Client: The target is a phosphoribosyltransferase domain-containing protein from Cardinium: MPIAYIYRIATNYVSGLWDLLFPPLCVGCERKLVQSEAFICTFCFSSFPETSYHRQPDNAMFYRVIEDVAIADAFALYWLRKKSLLERVLVAMKYKNQPNIGLFLGRYYATMLAQTSLIQTIEGIVPIPLHRRRLQERGYNQSGFFAQGLAEVLQIPCYSACVERIRYTPSQTKKSKEERKANLQGVFRVMHPELIQGKHLLLVDDIFTTGATLVSCAKEVLAEGAGPVSMATIAIVEA

The starting design is a 75-residue minibinder: QDEIFNDDSGYELSPEGLLLAYKYHFMKALEQYLINAVAGEVVSPEEIEKSLKKAIKAFKDLIEYAKKNGLEDQL

In silico complex, binder last:
């Protein structure tokens, strides 16, 4: 038998037995899920603090970014607070092998964005790429699934391979804003400039802290001939 | 913490987030080990070691958070 077939049978058996011992729980509050709930209960999902930045063009995220690069818009779905239920969801999205959480959140945010004028001029969605080494280690790009969810609902092309991260950078967690910006110069390359010429692009990422990643990617696509750039994230860190 | 979010975000997990990351990585390693016990060597030892290293990293980050904030007695 092919190893892939044996692996699939073994993982299904162990996963089924695992679920009998450890039934599916809400990634937010850990209560038992009902049949209609895939990974999060309705209460936790309804409780996440929305920013409404997509209805507030002069928001704080926008003003932080325009210090470094000219953009059209910036918005985020949720406020991210330390020790929050949303933090638990984002950890699960990355490590519980549930990239479908990002896809779900992208589809959800798109239903809200479709009611705005912001989306009417956006011609392409570009997820912030992981370096190839990180992609191999993690198995998927969380921002890519978020971008795919947005693209499906909004009917806007998703250019998932358009930009690559060509330098591997270590964790930015303990670095100042200025150090993070310096470390991110020359990190990105446009691999398909023909796809972005003159186009209004929406760059997407999972979490906004200082904006250094989004700024670096925006500078690169603008230098390669993109039209206006807008930015969206799943979350923005609340101080 | 760099394994939890994009390299460039700079977001530091809370202790609760670090404990959860430890739990998920450890459960992944345990699941991989159980698959090998049932089906033979299907998951490479290197993949199991990778999962365990990530769990250890999350736990070390939790300890460092505790030291930085004066919580060593709660370890």

Where do they meet?

Consultant: The binder's opening loop runs past target K82, R134 and R165. Its first helix crosses target V91 and Y95, then follows the target helix bearing W18, V14 and Y7. All structures and outcomes here are computed predictions, plausible but unconfirmed by measurement.

Client: The first candidate combines I4M, N6P and M27K. Binder I4 touches target K94 and Y95, N6 hydrogen-bonds to target S143 and D205, and M27 rests on target W18. What happens?

Consultant: The set is predicted to be tolerated, and the start remains the working design. M4 loses its hold, P6 makes a backbone hydrogen bond to target R134, and K27 still meets W18. A new salt bridge from binder D7 to target K94 may offset the losses.

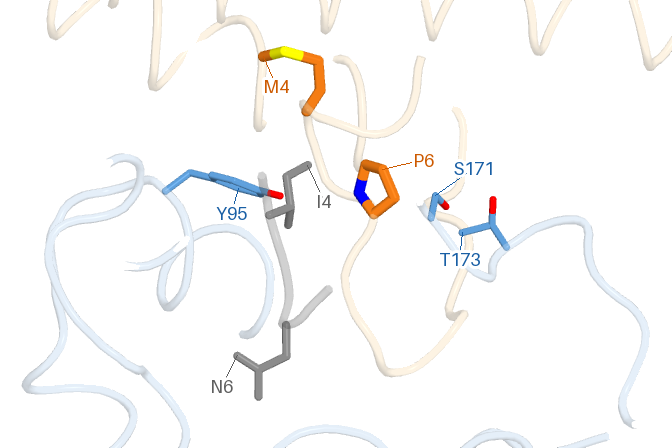
N6P and I4M near target Y95, S171 and T173, with the old binder laid onto the new pose, old side chains gray, new ones orange and target residues blue. Dashes in these pictures mark polar contacts in a single prediction; a bond that most other predictions lack is treated as absent in the text.

Client: What about E3L, G10L and K54M? Binder E3 contacts target Y95 and pairs with target R134. G10 only grazes the target around T173, as K54 does at E137.

Consultant: This is a poorer predicted binder, with no reliable placement on the target. Losing a salt bridge or a flexible glycine could unsettle the loop, but the effects cannot be separated.

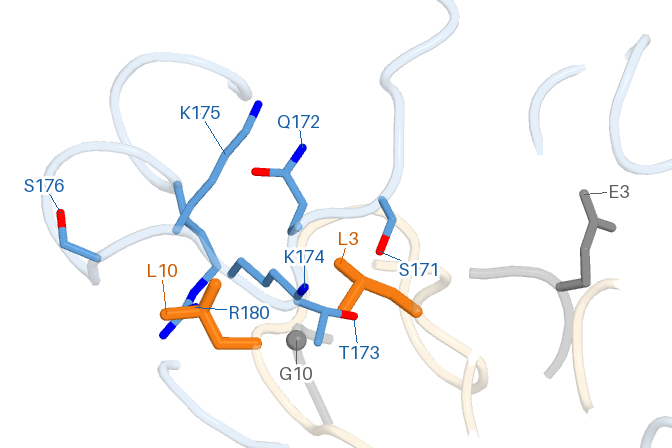
E3L and G10L laid onto the earlier pose, near target S171, T173 and R180.

Client: And K28P? That first-helix lysine has no lasting contact with the target.

Consultant: It scores far above the start and becomes the working design. P28 has no lasting contact either. Elsewhere, binder F5, N6 and D7 gain contacts with target Y95, S171 and K94 respectively, while binder D2 and I4 lose some. Proline may reshape the helix and so reseat the loop, though that is an inference.

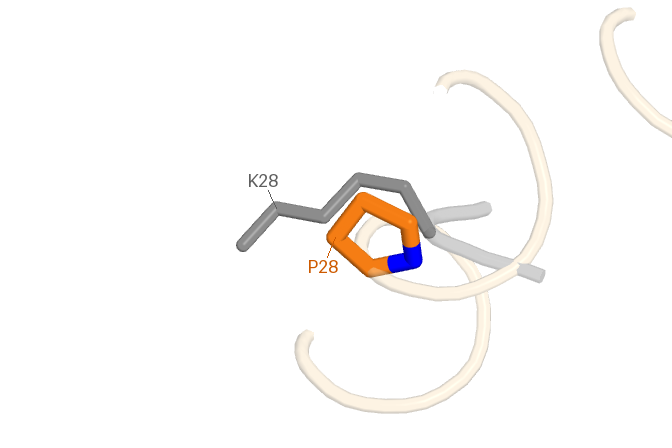
K28P, with no target residue near enough to draw.

Client: Take N6D, E31K and Y65H. Binder N6 now lies against target R134 and S171, E31 meets target S15 and W18, and Y65, in the second helix, has no steady target partner.

Consultant: Together they are predicted to be advantageous, and all are carried forward. D6 adds a hydrogen bond to S171, while K31 keeps both partners and adds packing against S15. An acid plausibly suits the basic surroundings of R134, but no single mutation can take the credit.

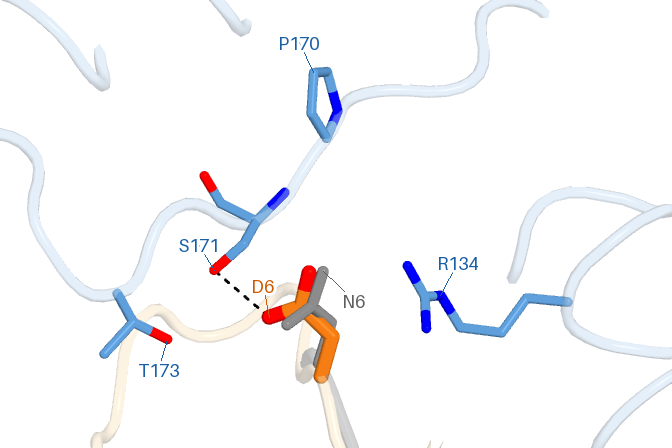
N6D beside target R134, S171 and T173.

Client: How does V42Y fare? The valine, just past the first helix, touches target I3 and I6.

Consultant: It is predicted to be harmless, but is not adopted. Tyrosine keeps only I6, and binder A39 loses target Y7, so extra bulk seems to offer nothing at this edge.

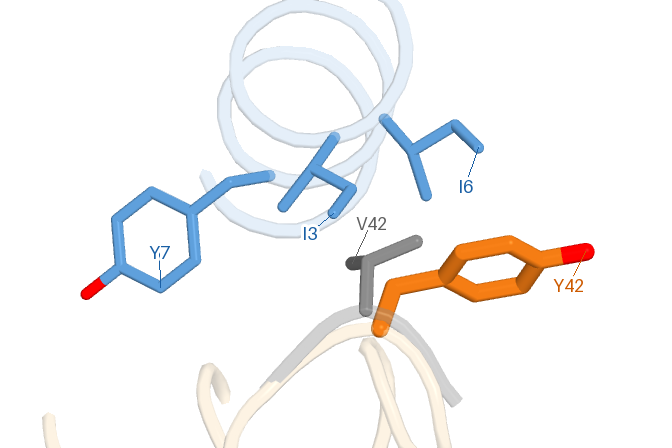
V42Y near target I3, I6 and Y7.

Client: Consider E12F, L13D and V38F. In the loop, E12 contacts target K82 and T173, and L13 target E87 and V91. On the helix, V38 meets target A10 and V14.

Consultant: The calculation strongly disfavors this candidate and finds no dependable pose. One possible cause is that D13 replaces a nonpolar contact with a negative charge beside E87, though either phenylalanine could also crowd the interface.

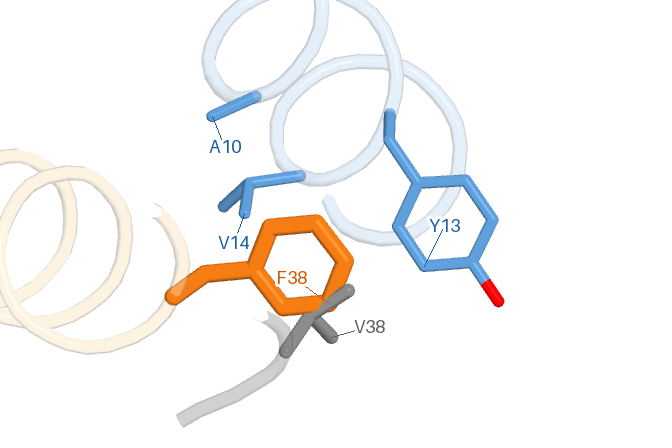
V38F with target A10, Y13 and V14.

Client: What does D8P do? That loop aspartate forms salt bridges with target R134 and R165.

Consultant: It is predicted to be severely damaging, leaving the binder's position uncertain. Proline removes the charge that pairs with both arginines and also restricts the backbone, and either could explain the loss.

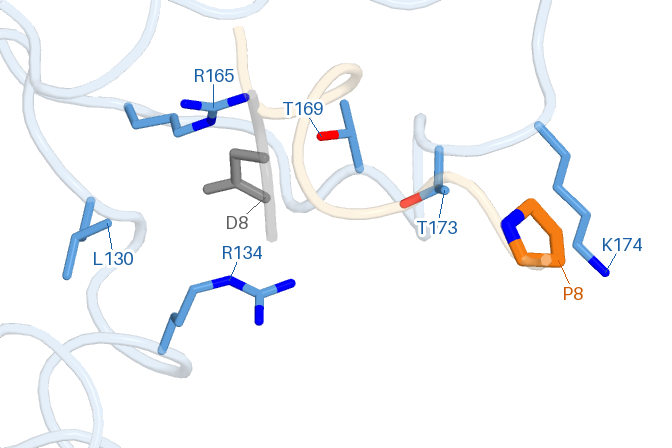
D8P laid onto the earlier pose, near target L130, R134 and R165.

Client: And L30I, where the helix leucine leans on target W18?

Consultant: It scores level with the working design, which stays. Isoleucine also reaches W18, suggesting that either nonpolar shape serves.

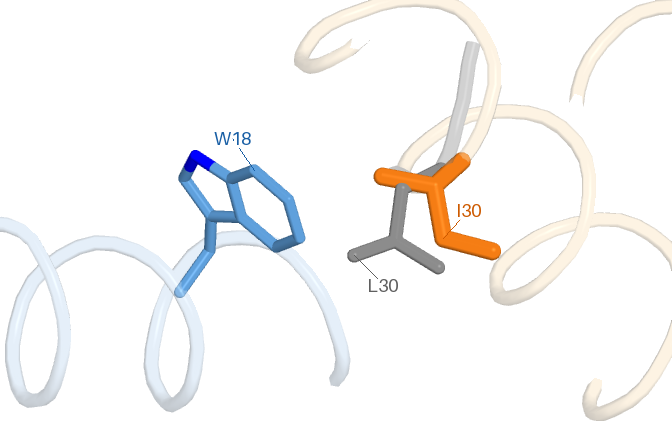
L30I against target W18.

Client: Next come E16D, Y24I and L34A, all in the first helix. E16 forms a salt bridge with target K83, Y24 covers target V91, A92, Y95 and K96, and L34 touches target W18.

Consultant: That candidate scores below the working design. D16 still touches K83 but loses the bridge, I24 keeps the same neighbors, and A34 no longer reaches W18. All three side chains shrink, so lost reach and packing are likely causes.

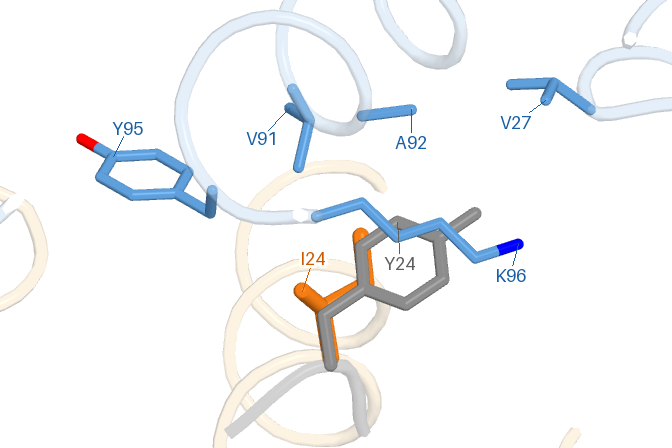
Y24I among target V91, A92, Y95 and K96.

Client: How about D6M, L20D and A21Y? Binder D6 hydrogen-bonds to target R134 and S171. On the helix, L20 lies against target R88 and V91, and A21 against target Y95.

Consultant: The combination is predicted to be harmful. M6 gives up those bonds, D20 trades its packing for a salt bridge to R88, and Y21 stays on Y95. Binder E16 also loses its bridge to target K83. The new charge pair apparently cannot repay the losses.

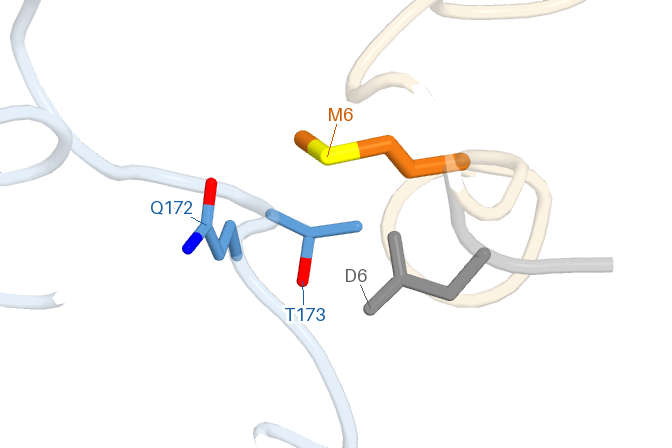
D6M near target Q172 and T173, with the old binder laid onto the new pose.

Client: What of E16L alone? The glutamate lies along target K83 and pairs with its charge.

Consultant: It is a far poorer predicted binder. Leucine leaves K83 and only brushes target R88. Since the shorter aspartate also misses the bridge, this position probably needs both charge and reach.

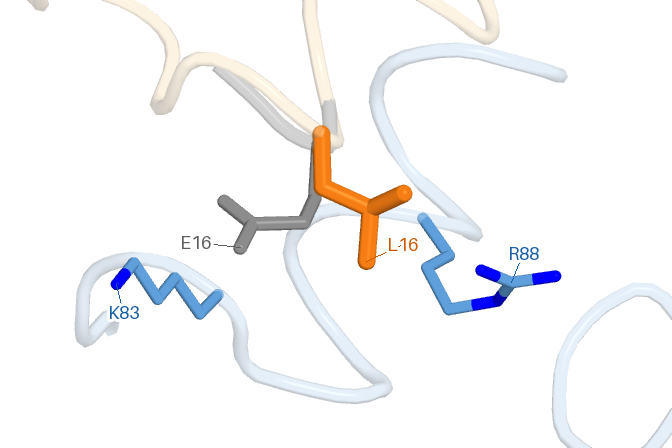
E16L with target K83 and R88.

Client: And Q1M? The binder's first residue makes only glancing contact with target T173.

Consultant: The calculation is indifferent, so Q1 stays. Methionine finds no steady partner, consistent with a terminus that contributes little.

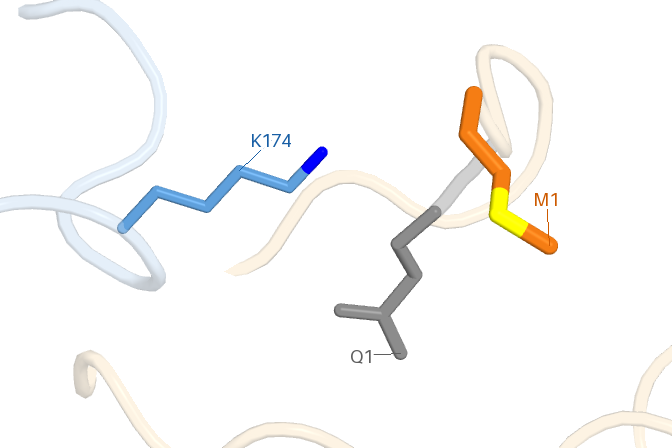
Q1M near target K174, with the old binder laid onto the new pose.

Client: Another candidate has F5L, Q32F and A39I. Loop residue F5 sits on target Y95. In the helix, Q32 hydrogen-bonds to target Y7 and A39 rests against it.

Consultant: It is disfavored by the calculation. L5 retains Y95, F32 loses the hydrogen bond, and I39 spreads across target I6, Y7 and A10, while binder V43 loses Y7. Disturbed packing around Y7, or the missing ring at position 5, may be responsible.

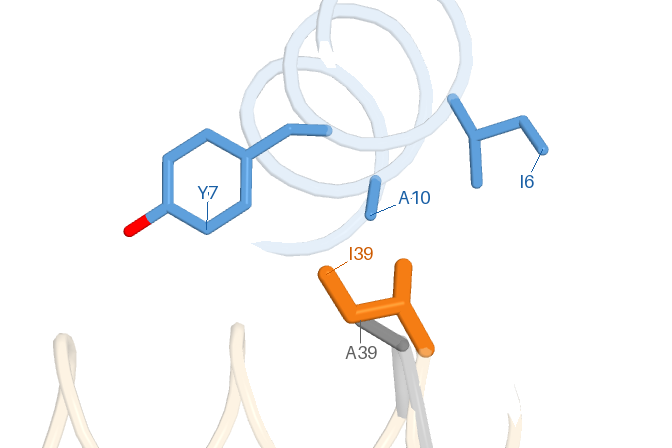
A39I beside target I6, Y7 and A10.

Client: What happens with Y24M, given the tyrosine's contacts with target V91, A92, Y95 and K96?

Consultant: It is predicted to be damaging. Methionine touches the same residues, while the binder's loop gains contacts at I4 and F5 and loses packing between D6 and target S171. The contacts give no clear explanation, but a broad, rigid ring may fill this patch better than methionine or isoleucine.

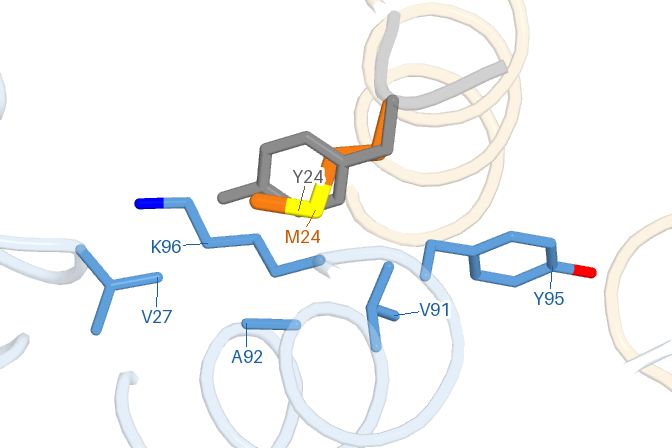
Y24M among target V91, A92, Y95 and K96.

Client: And E12Q? That loop glutamate touches target T173 and makes a backbone hydrogen bond with target K82.

Consultant: It is predicted to be tolerated, without replacing the working design. Glutamine keeps both contacts, so the charge appears dispensable.

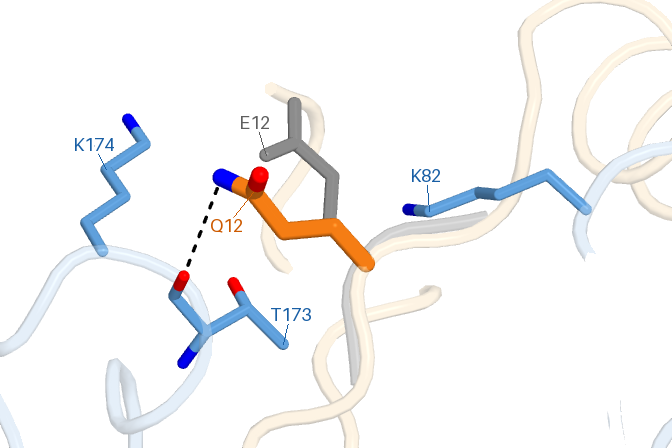
E12Q near target K82 and T173.

Client: Suppose E12Q comes with D7N and L13A. Binder D7 pairs with target K94 but lies near the like-charged target D206, and L13 touches target E87 and V91.

Consultant: This set scores below the working design. Q12 holds its contacts, but N7 and A13 only skim the target, and binder D8 loses its bridge to target R134. Because E12Q alone is neutral, D7N, L13A or both are the likely cause.

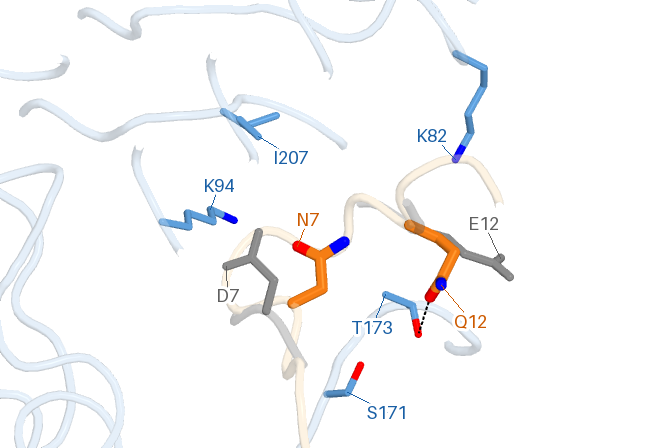
D7N and E12Q with target K82, K94, S171 and T173.

Client: What about Q32G, where the helix glutamine hydrogen-bonds to target Y7?

Consultant: It is predicted to be harmless, though not carried forward. Glycine makes no lasting contact, so that bond seems optional, and its loss is unlikely to explain the result for the candidate containing Q32F.

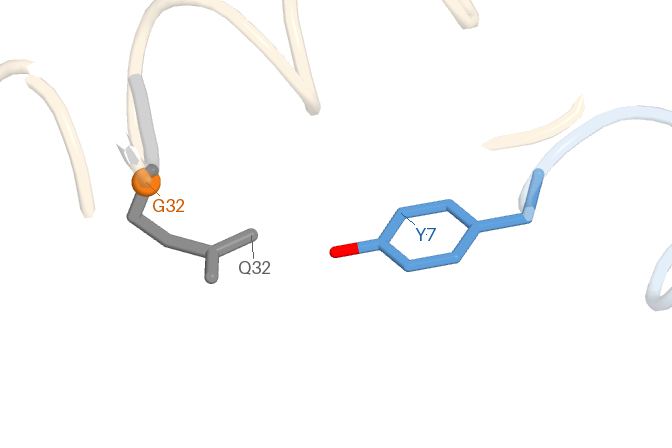
Q32G beside target Y7.

Client: Which design is best overall?

Consultant: The one carrying N6D, K28P, E31K and Y65H, a far better predicted binder than the start, with a confidently modelled interface: QDEIFDDDSGYELSPEGLLLAYKYHFMPALKQYLINAVAGEVVSPEEIEKSLKKAIKAFKDLIEHAKKNGLEDQL

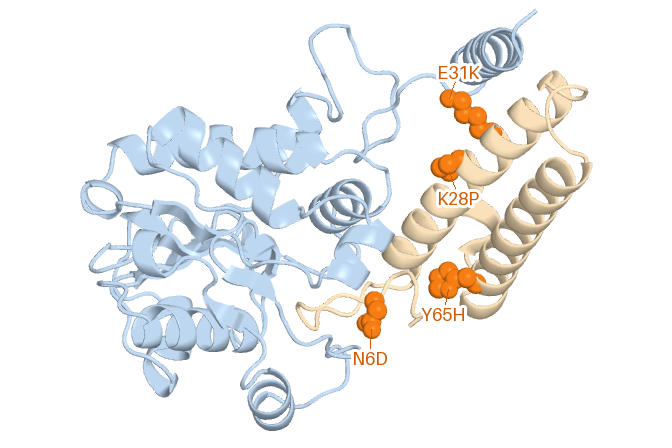
The final complex, with the target pale blue, the binder pale orange and side chains that differ from the start as orange spheres.

Client: So what does this target want from a binder?

Consultant: The predictions favor acids that reach its basic residues, most clearly binder D8 against target R134 and R165, and E16 against target K83. Binder D6 and D7 fit that pattern, though their evidence comes from combined mutations. They also favor tyrosine at binder position 24, on the target's V91 and Y95 patch, and proline at 28, which seems to act indirectly.

Nonpolar side chains at binder positions 13, 20 and 34 look worth keeping, again on combined evidence. Binder Y11 and S14 hydrogen-bond to target E87, but no candidate tests them. Positions 1, 12, 30, 32 and 42 each accept a substitution without gain.

The predictions argue against removing the key acids or the ring at 24 and, less certainly, against shrinking the nonpolar contacts or making them acidic, even for a new salt bridge.